The target is a barstar family protein from Pseudomonadota.

Target sequence: MSSGSAVTVTVDAEDITDADSFHSVFASAFGFPDFYGRNMNAWIDCPTSLDDPDAGMSAVHVRRDESLILDVEHAHGLEQRCPRLFAAMVECAAFVNWRRIEVGLPPVPTLALDG

Starting binder: HERIYLDLADNFPLVFAFLRRQFEEAAEEFRDKRRRGRLSPRARRKFLRYFTNILSDARRLAEKAPTPEVEELIRQVEEKIEEIAR

Co-folded model of the target and the binder:
Amino acid sequence: MSSGSAVTVTVDAEDITDADSFHSVFASAFGFPDFYGRNMNAWIDCPTSLDDPDAGMSAVHVRRDESLILDVEHAHGLEQRCPRLFAAMVECAAFVNWRRIEVGLPPVPTLALDG
Amino acid sequence: HERIYLDLADNFPLVFAFLRRQFEEAAEEFRDKRRRGRLSPRARRKFLRYFTNILSDARRLAEKAPTPEVEELIRQVEEKIEEIAR
Repeated sequence: MSSGSAVTVTVDAEDITDADSFHSVFASAFGFPDFYGRNMNAWIDCPTSLDDPDAGMSAVHVRRDESLILDVEHAHGLEQRCPRLFAAMVECAAFVNWRRIEVGLPPVPTLALDG
Repeated sequence: HERIYLDLADNFPLVFAFLRRQFEEAAEEFRDKRRRGRLSPRARRKFLRYFTNILSDARRLAEKAPTPEVEELIRQVEEKIEEIAR
């Protein structure tokens, strides 16, 4: 199965121990700006503008014919250490996908969990 | 260890869980600011906009996946908006 282009953003969940480190890791991986609000509302707003080059919310851009894989390494450890934070991440990703599908955009992100 | 790809397209239970969490966290923050006397007119307007957005999303979710839980969330958000707008 060969997809078209795919953009992969990788985060190492071993660097995540609380909400603060969660936002730092994702801000670094996506290149969020200094004014990034460091809350889940800000997190979901940044991915929803990935295909808008004028938005300035992320260094990562995904064209309409591309997919985005958010690859979370060591995800099982995060789920065990921080089950509520892990659940929040999965919930936020599902919401972003829903928002995009509802307006006719491709589902982004695809969430890949690696141990 | 195997890599697992989660199917998040139109996962309505997870979307509901997201909206419930957003509502509960914002409602707690609103109650805290009100109790401390820190509910400025600007803050009040921001909360009103925020809850209105949650209501819009919850109503759209109810169109796709009507459940008693989604309907109860809608009622609770409506009550909060009325409380704030008073």

Every binding outcome here is computed from predicted structures, and neither structures nor outcomes are measured.

Problem: For predicted binding, is the E2I/R3Y candidate an upgrade or a downgrade?

Solution: A downgrade. Arg3, on the binder's strand, forms a salt bridge with target Asp71 and rests against Ala112. Tyrosine gives up both to lean on target Asp114. Loop position 2 only grazes the target either way, so the lost charge pair is the likelier cause. The starting binder remains the running best.

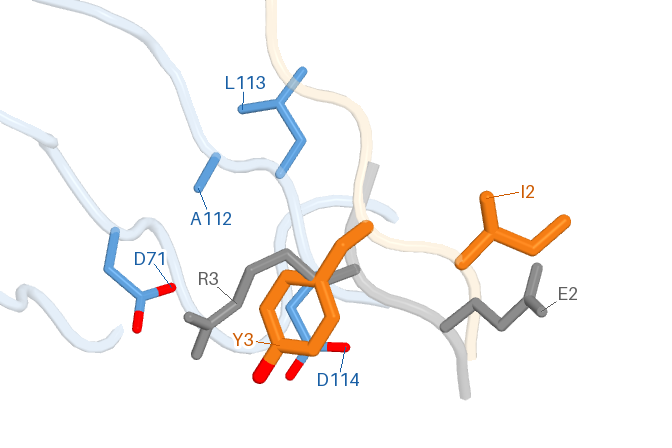
E2I/R3Y near target Asp71, Ala112 and Asp114, with old side chains gray, new ones orange and target residues blue. Dashes in these pictures mark polar contacts in a single prediction; only those that persist from model to model count as bonds in the text.

Problem: Does I4G/R21A strengthen the binder's predicted hold on the target?

Solution: No, it gets far weaker, with no reliable placement. Binder Ile4 normally pairs its backbone with target Leu113, while Arg21, in the binder's first helix, meets target Ala88 and Glu91. Glycine may loosen the strand, and alanine cannot keep the salt bridge to Glu91.

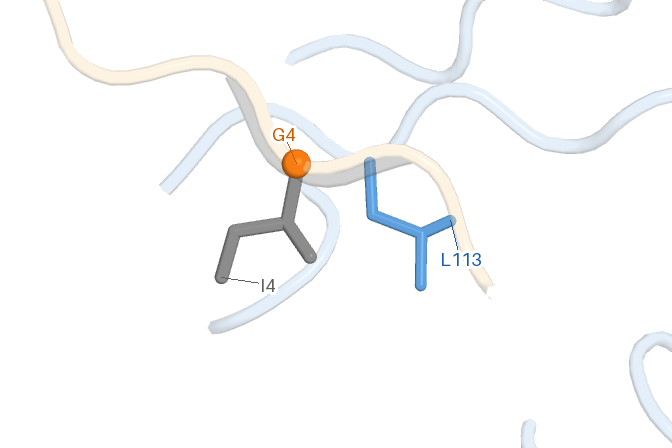
I4G beside target Leu113.

Problem: Is H1S/Q22L expected to make this binder stickier?

Solution: Yes, stickier. In the binder's first helix, Gln22 hydrogen-bonds to target Asn41, whereas leucine nestles against both Met40 and Asn41, plausibly helping by covering the greasy methionine. At the binder's tip, Ser1 loses histidine's faint touch on target Asp114. Binder Arg3 also gains hydrogen bonds to the target backbone at Val72 and Ala112. Both mutations enter the running best.

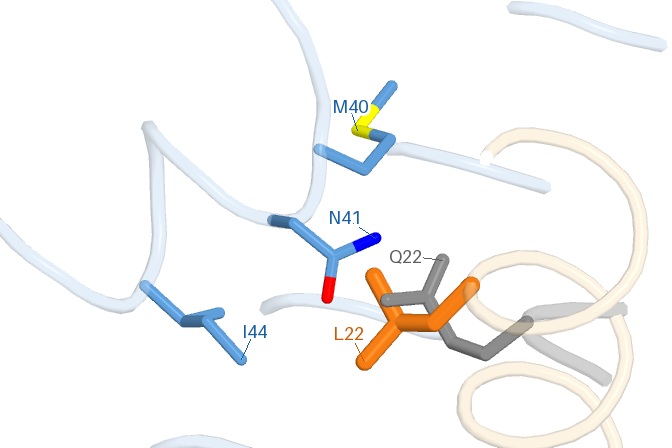
Q22L beside target Met40, Asn41 and Ile44.

Problem: Is the binder predicted to bind better with V15Y/Y50E?

Solution: Yes, better. Val15, in the binder's first helix, touches target Phe95 and Trp98, and the larger tyrosine also reaches Ala94. In the second helix, Glu50 gives up Tyr50's contact with target Asn41. Fuller coverage of the hydrophobic patch may explain the gain, though neither mutation is tested alone. Both join the running best.

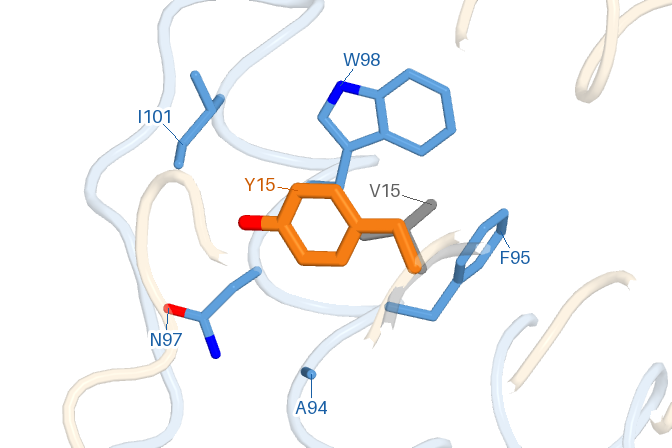
V15Y beside target Ala94, Phe95 and Trp98.

Problem: Is E2R/L8I a predicted upgrade or downgrade on the running best?

Solution: A large downgrade. Binder Arg2 keeps the backbone hydrogen bond to target Gly115. In the loop after the strand, Ile8 retains leucine's contacts with target Ala93 and Ala94 but loses Asn97, and binder Arg3 loses its bonds to the target backbone. Isoleucine branches closer to the main chain and may fit this spot poorly.

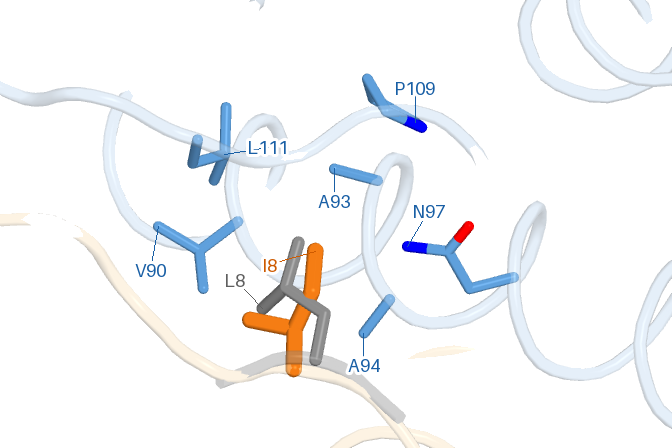
L8I near target Ala93, Ala94 and Asn97.

Problem: Does Y15V/R21Y strengthen the modelled hold on the target?

Solution: No, it gets weaker. Binder Val15 no longer reaches target Ala94, and Tyr21 trades the contact with target Ala88 and the Glu91 salt bridge for a touch on Met40. Reduced packing and lost charge pairing could both contribute.

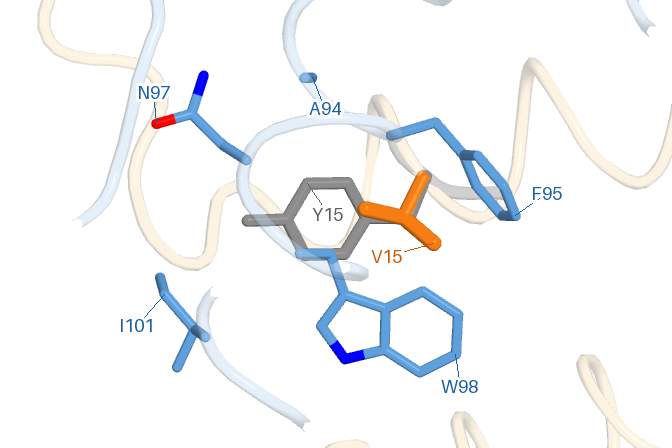
Y15V beside target Ala94, Phe95 and Trp98.

Problem: Is L8I/E29R predicted to make the binder stickier?

Solution: No, less sticky. This time binder Ile8 keeps target Ala93, Ala94 and Asn97, and first-helix position 29 has no lasting contact before or after. Binder Arg3 loses its hydrogen bond to target Ala112, but the contacts otherwise explain little.

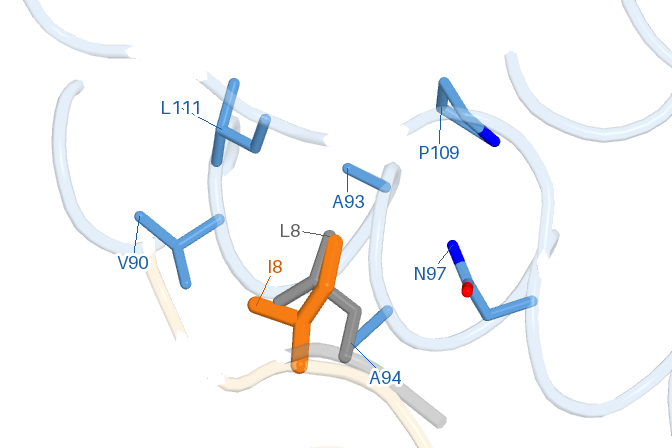
L8I among target Val90, Ala93, Ala94 and Asn97.

Problem: Is the binder expected to bind better with Y5L/D57N?

Solution: No, far worse. On the binder's strand, Tyr5 spans target Ile69, Thr110 and Ala112, while leucine falls short of Ile69. In the second helix, neutral Asn57 stays against target Phe95 but loses aspartate's salt bridge to Arg99. Binder Arg3 also lets go of the target backbone, so several losses may add up.

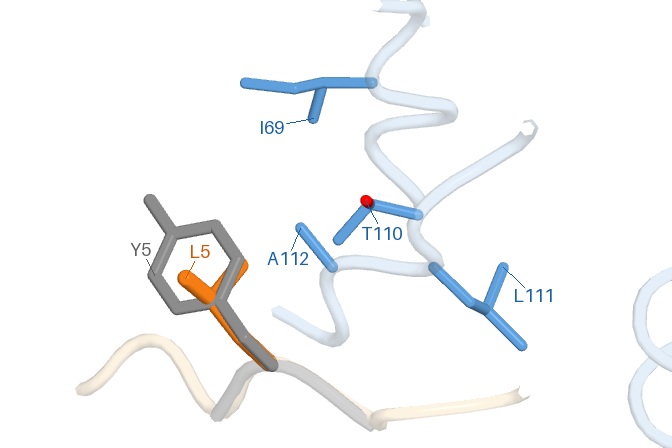
Y5L beside target Ile69, Thr110 and Ala112.

Problem: For computed binding, is the Y5L/A17G candidate an upgrade or a downgrade?

Solution: A downgrade. Binder Leu5 now reaches only target Ala112, and binder Arg3 again loses its bonds to the target backbone. In the first helix, Gly17 scarcely meets target Glu91, where alanine sat snugly. Glycine's flexibility may also destabilize the helix.

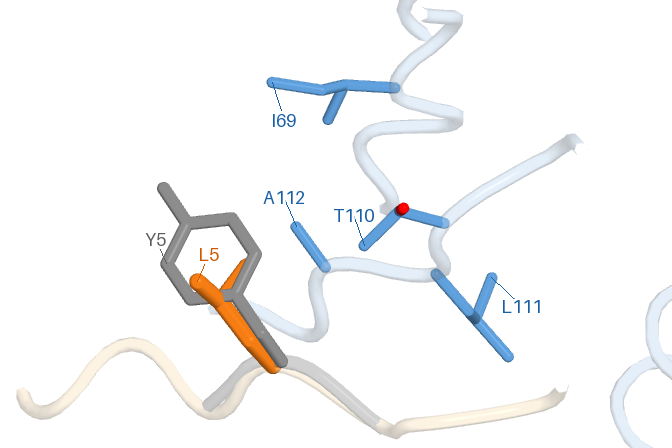
Y5L with target Ile69, Thr110, Leu111 and Ala112.

Problem: Does Y5L/A26S strengthen the binder's predicted grip?

Solution: No, it gets much weaker. Ser26, in the binder's first helix, adds a hydrogen bond to target Asn41 where alanine had no stable contact, but binder Leu5 again misses target Ile69 and Thr110. The repeated setbacks with Y5L suggest that tyrosine's broad ring covers the target's strands better.

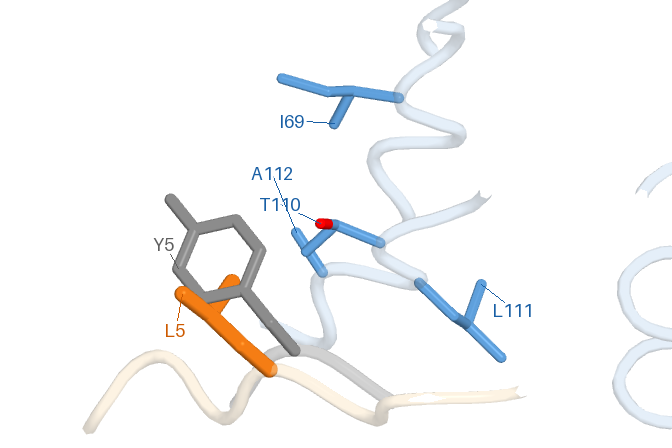
Y5L near target Ile69, Thr110 and Ala112.

Problem: Is R21W/E25V expected to make the binder stickier?

Solution: No, far less sticky, and its position becomes uncertain. Tryptophan cannot reproduce binder Arg21's salt bridge with target Glu91, and its bulk may be hard to accommodate. Binder Glu25, a helical turn away, only brushes target Met40, making position 21 the stronger suspect.

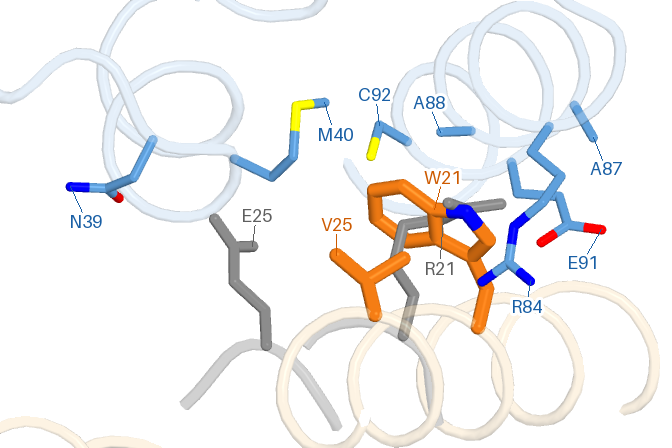
R21W/E25V near target Met40, Ala88 and Glu91.

Problem: Is predicted binding better with R3Q/R60H?

Solution: No, far worse, with no dependable bound arrangement. In the running best, Arg3 pairs with target Asp71, while Arg60, in the second helix, lies against target Trp98 and pairs with Glu102. Glutamine and mostly neutral histidine are shorter and probably sustain neither salt bridge.

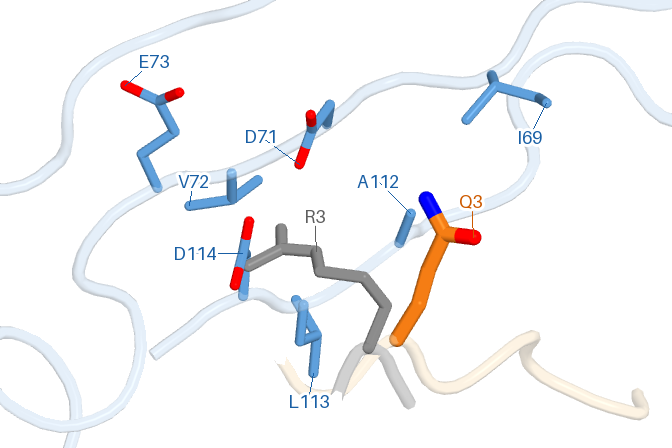
R3Q near target Asp71, Val72 and Ala112.

Problem: Is the L8Q/L19M candidate a predicted upgrade or downgrade?

Solution: A large downgrade, leaving the new contacts uncertain. Glutamine puts a polar amide where binder Leu8 covers target Ala93 and Ala94, which may be costly to bury. Methionine keeps the hydrophobic character of first-helix Leu19, which touches target Phe95, but it could still share the blame.

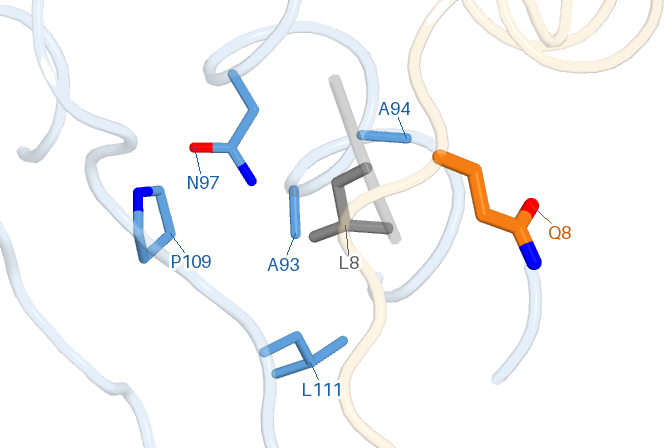
L8Q near target Ala93, Ala94 and Asn97.

Problem: Does L6G/Y15V strengthen the computed hold on the target?

Solution: No, it gets weaker. Just past the binder's strand, Gly6 keeps the backbone hydrogen bond to target Leu111 but loses leucine's packing against Val90, Leu111 and Leu113. Binder Arg3 also loses its salt bridge to target Asp71. Binder Val15 touches the same residues as tyrosine here, so the missing leucine may matter more.

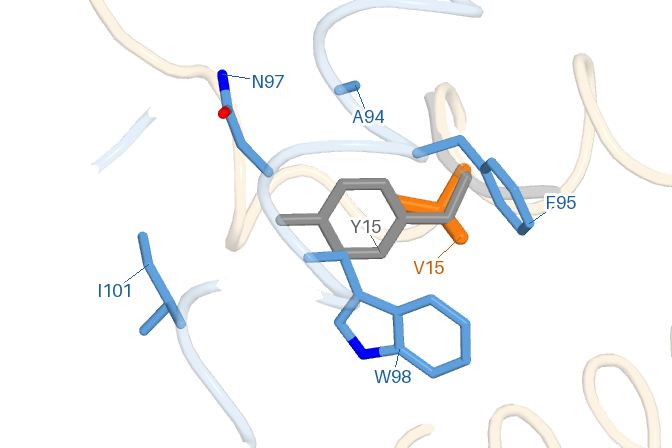
Y15V near target Ala94, Phe95 and Trp98.

Problem: Is R3E/D57E predicted to make the binder stickier?

Solution: No, far less sticky, without a trustworthy placement. Reversing the charge at binder position 3 probably turns attraction to target Asp71 into repulsion. Binder Glu57 keeps its negative charge, although its extra length could disturb the pairing with target Arg99.

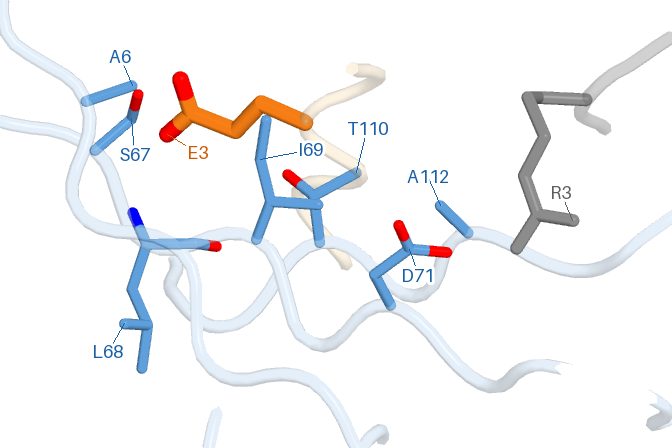
R3E, with the variant laid onto the earlier design's pose, near target Ile69, Asp71 and Ala112.

Problem: Is the binder expected to bind better with F18I/L22R?

Solution: No, far worse, and no clear binding mode emerges. Phe18, in the binder's first helix, sits among target Met40, Ile44, Glu91, Cys92 and Phe95, a largely hydrophobic site that isoleucine may underfill. Binder Arg22 would also bring a charge to where leucine covers target Met40.

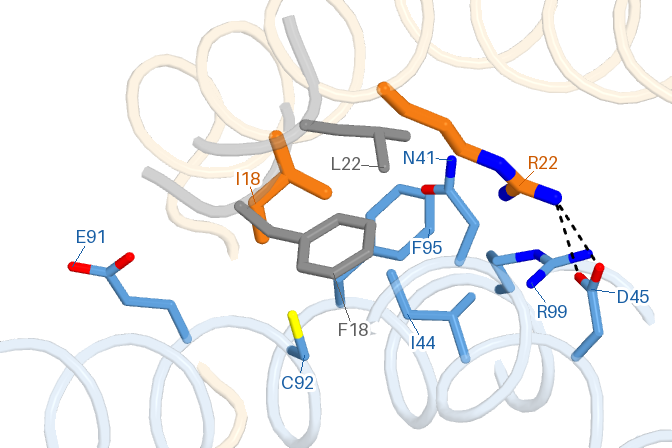
F18I/L22R near target Asn41, Ile44, Cys92 and Phe95.

Problem: For modelled binding, is Y15F/R21Y an upgrade or a downgrade?

Solution: A large downgrade, with no reliable fit to inspect. The binder loses Tyr15's hydroxyl and the Arg21 charge that pairs with target Glu91. R21Y does less harm alongside Val15, so a ring at position 15 is apparently no guarantee. The contacts leave that difference unexplained.

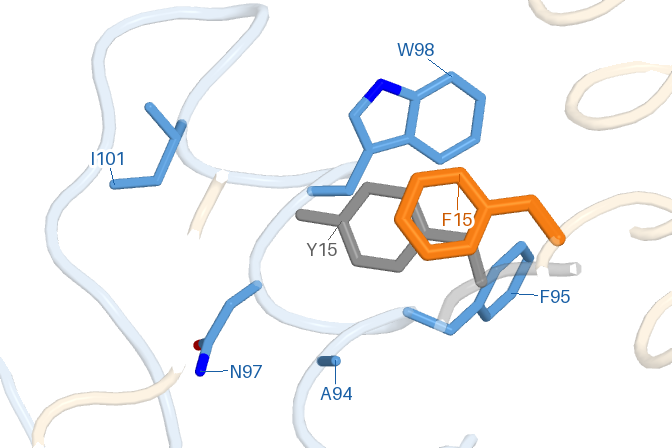
Y15F beside target Ala94, Phe95 and Trp98.

Problem: Does L8F/L22I strengthen the predicted hold on the target?

Solution: No, it gets much weaker. Binder Phe8 gains target Val90 and Leu111 but leaves Asn97, while binder Leu6 loses its packing against target Leu111 and Leu113, suggesting that the ring crowds its neighbor. Binder Ile22 keeps target Met40 but loses Asn41.

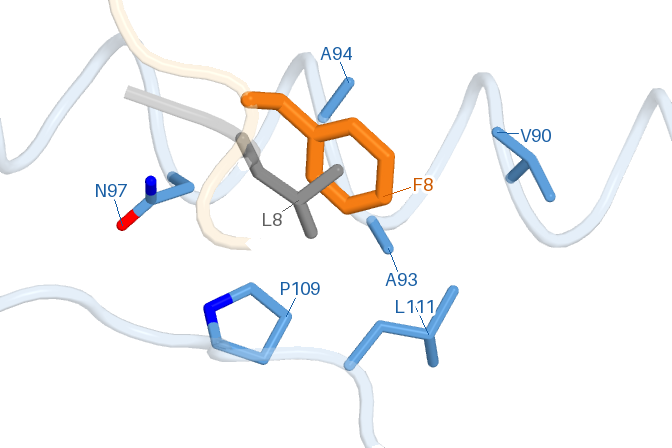
L8F among target Val90, Ala93, Ala94 and Leu111.

The best design overall carries H1S/V15Y/Q22L/Y50E and is predicted to bind far better than the start, with a confidently modelled interface.

Final binder: SERIYLDLADNFPLYFAFLRRLFEEAAEEFRDKRRRGRLSPRARRKFLREFTNILSDARRLAEKAPTPEVEELIRQVEEKIEEIAR

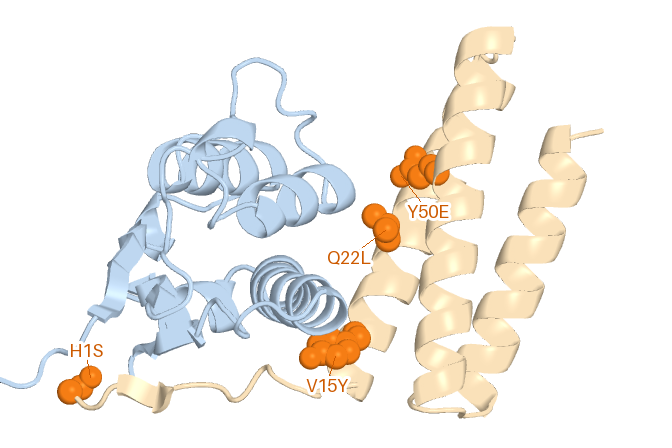
The final complex, with the target pale blue, the binder pale orange and side chains that differ from the start as orange spheres.

The predictions favor a binder whose backbone at positions 2, 4 and 6 pairs with target Gly115, Leu113 and Leu111. Along that stretch, they favor a long, positive Arg3 for target Asp71, a broad Tyr5 over target Ile69 and Thr110, a hydrophobic Leu6 against target Val90, Leu111 and Leu113, and Leu8 against target Ala93 and Ala94.

On the binder's first helix, the favored pattern is Tyr15 over target Ala94, Phe95 and Trp98, an aromatic Phe18 between target Ile44 and Phe95, and Leu22 against target Met40. Complementary charges surround this packing, with binder Arg21, Asp57 and Arg60 meeting target Glu91, Arg99 and Glu102, respectively.

Because the mutations come in pairs, each preference is an inference. Taken together, the predictions argue against removing or reversing those charges, putting glycine at interface positions, shrinking the aromatic side chains, or replacing binder Leu8 with something polar, bulkier or differently branched.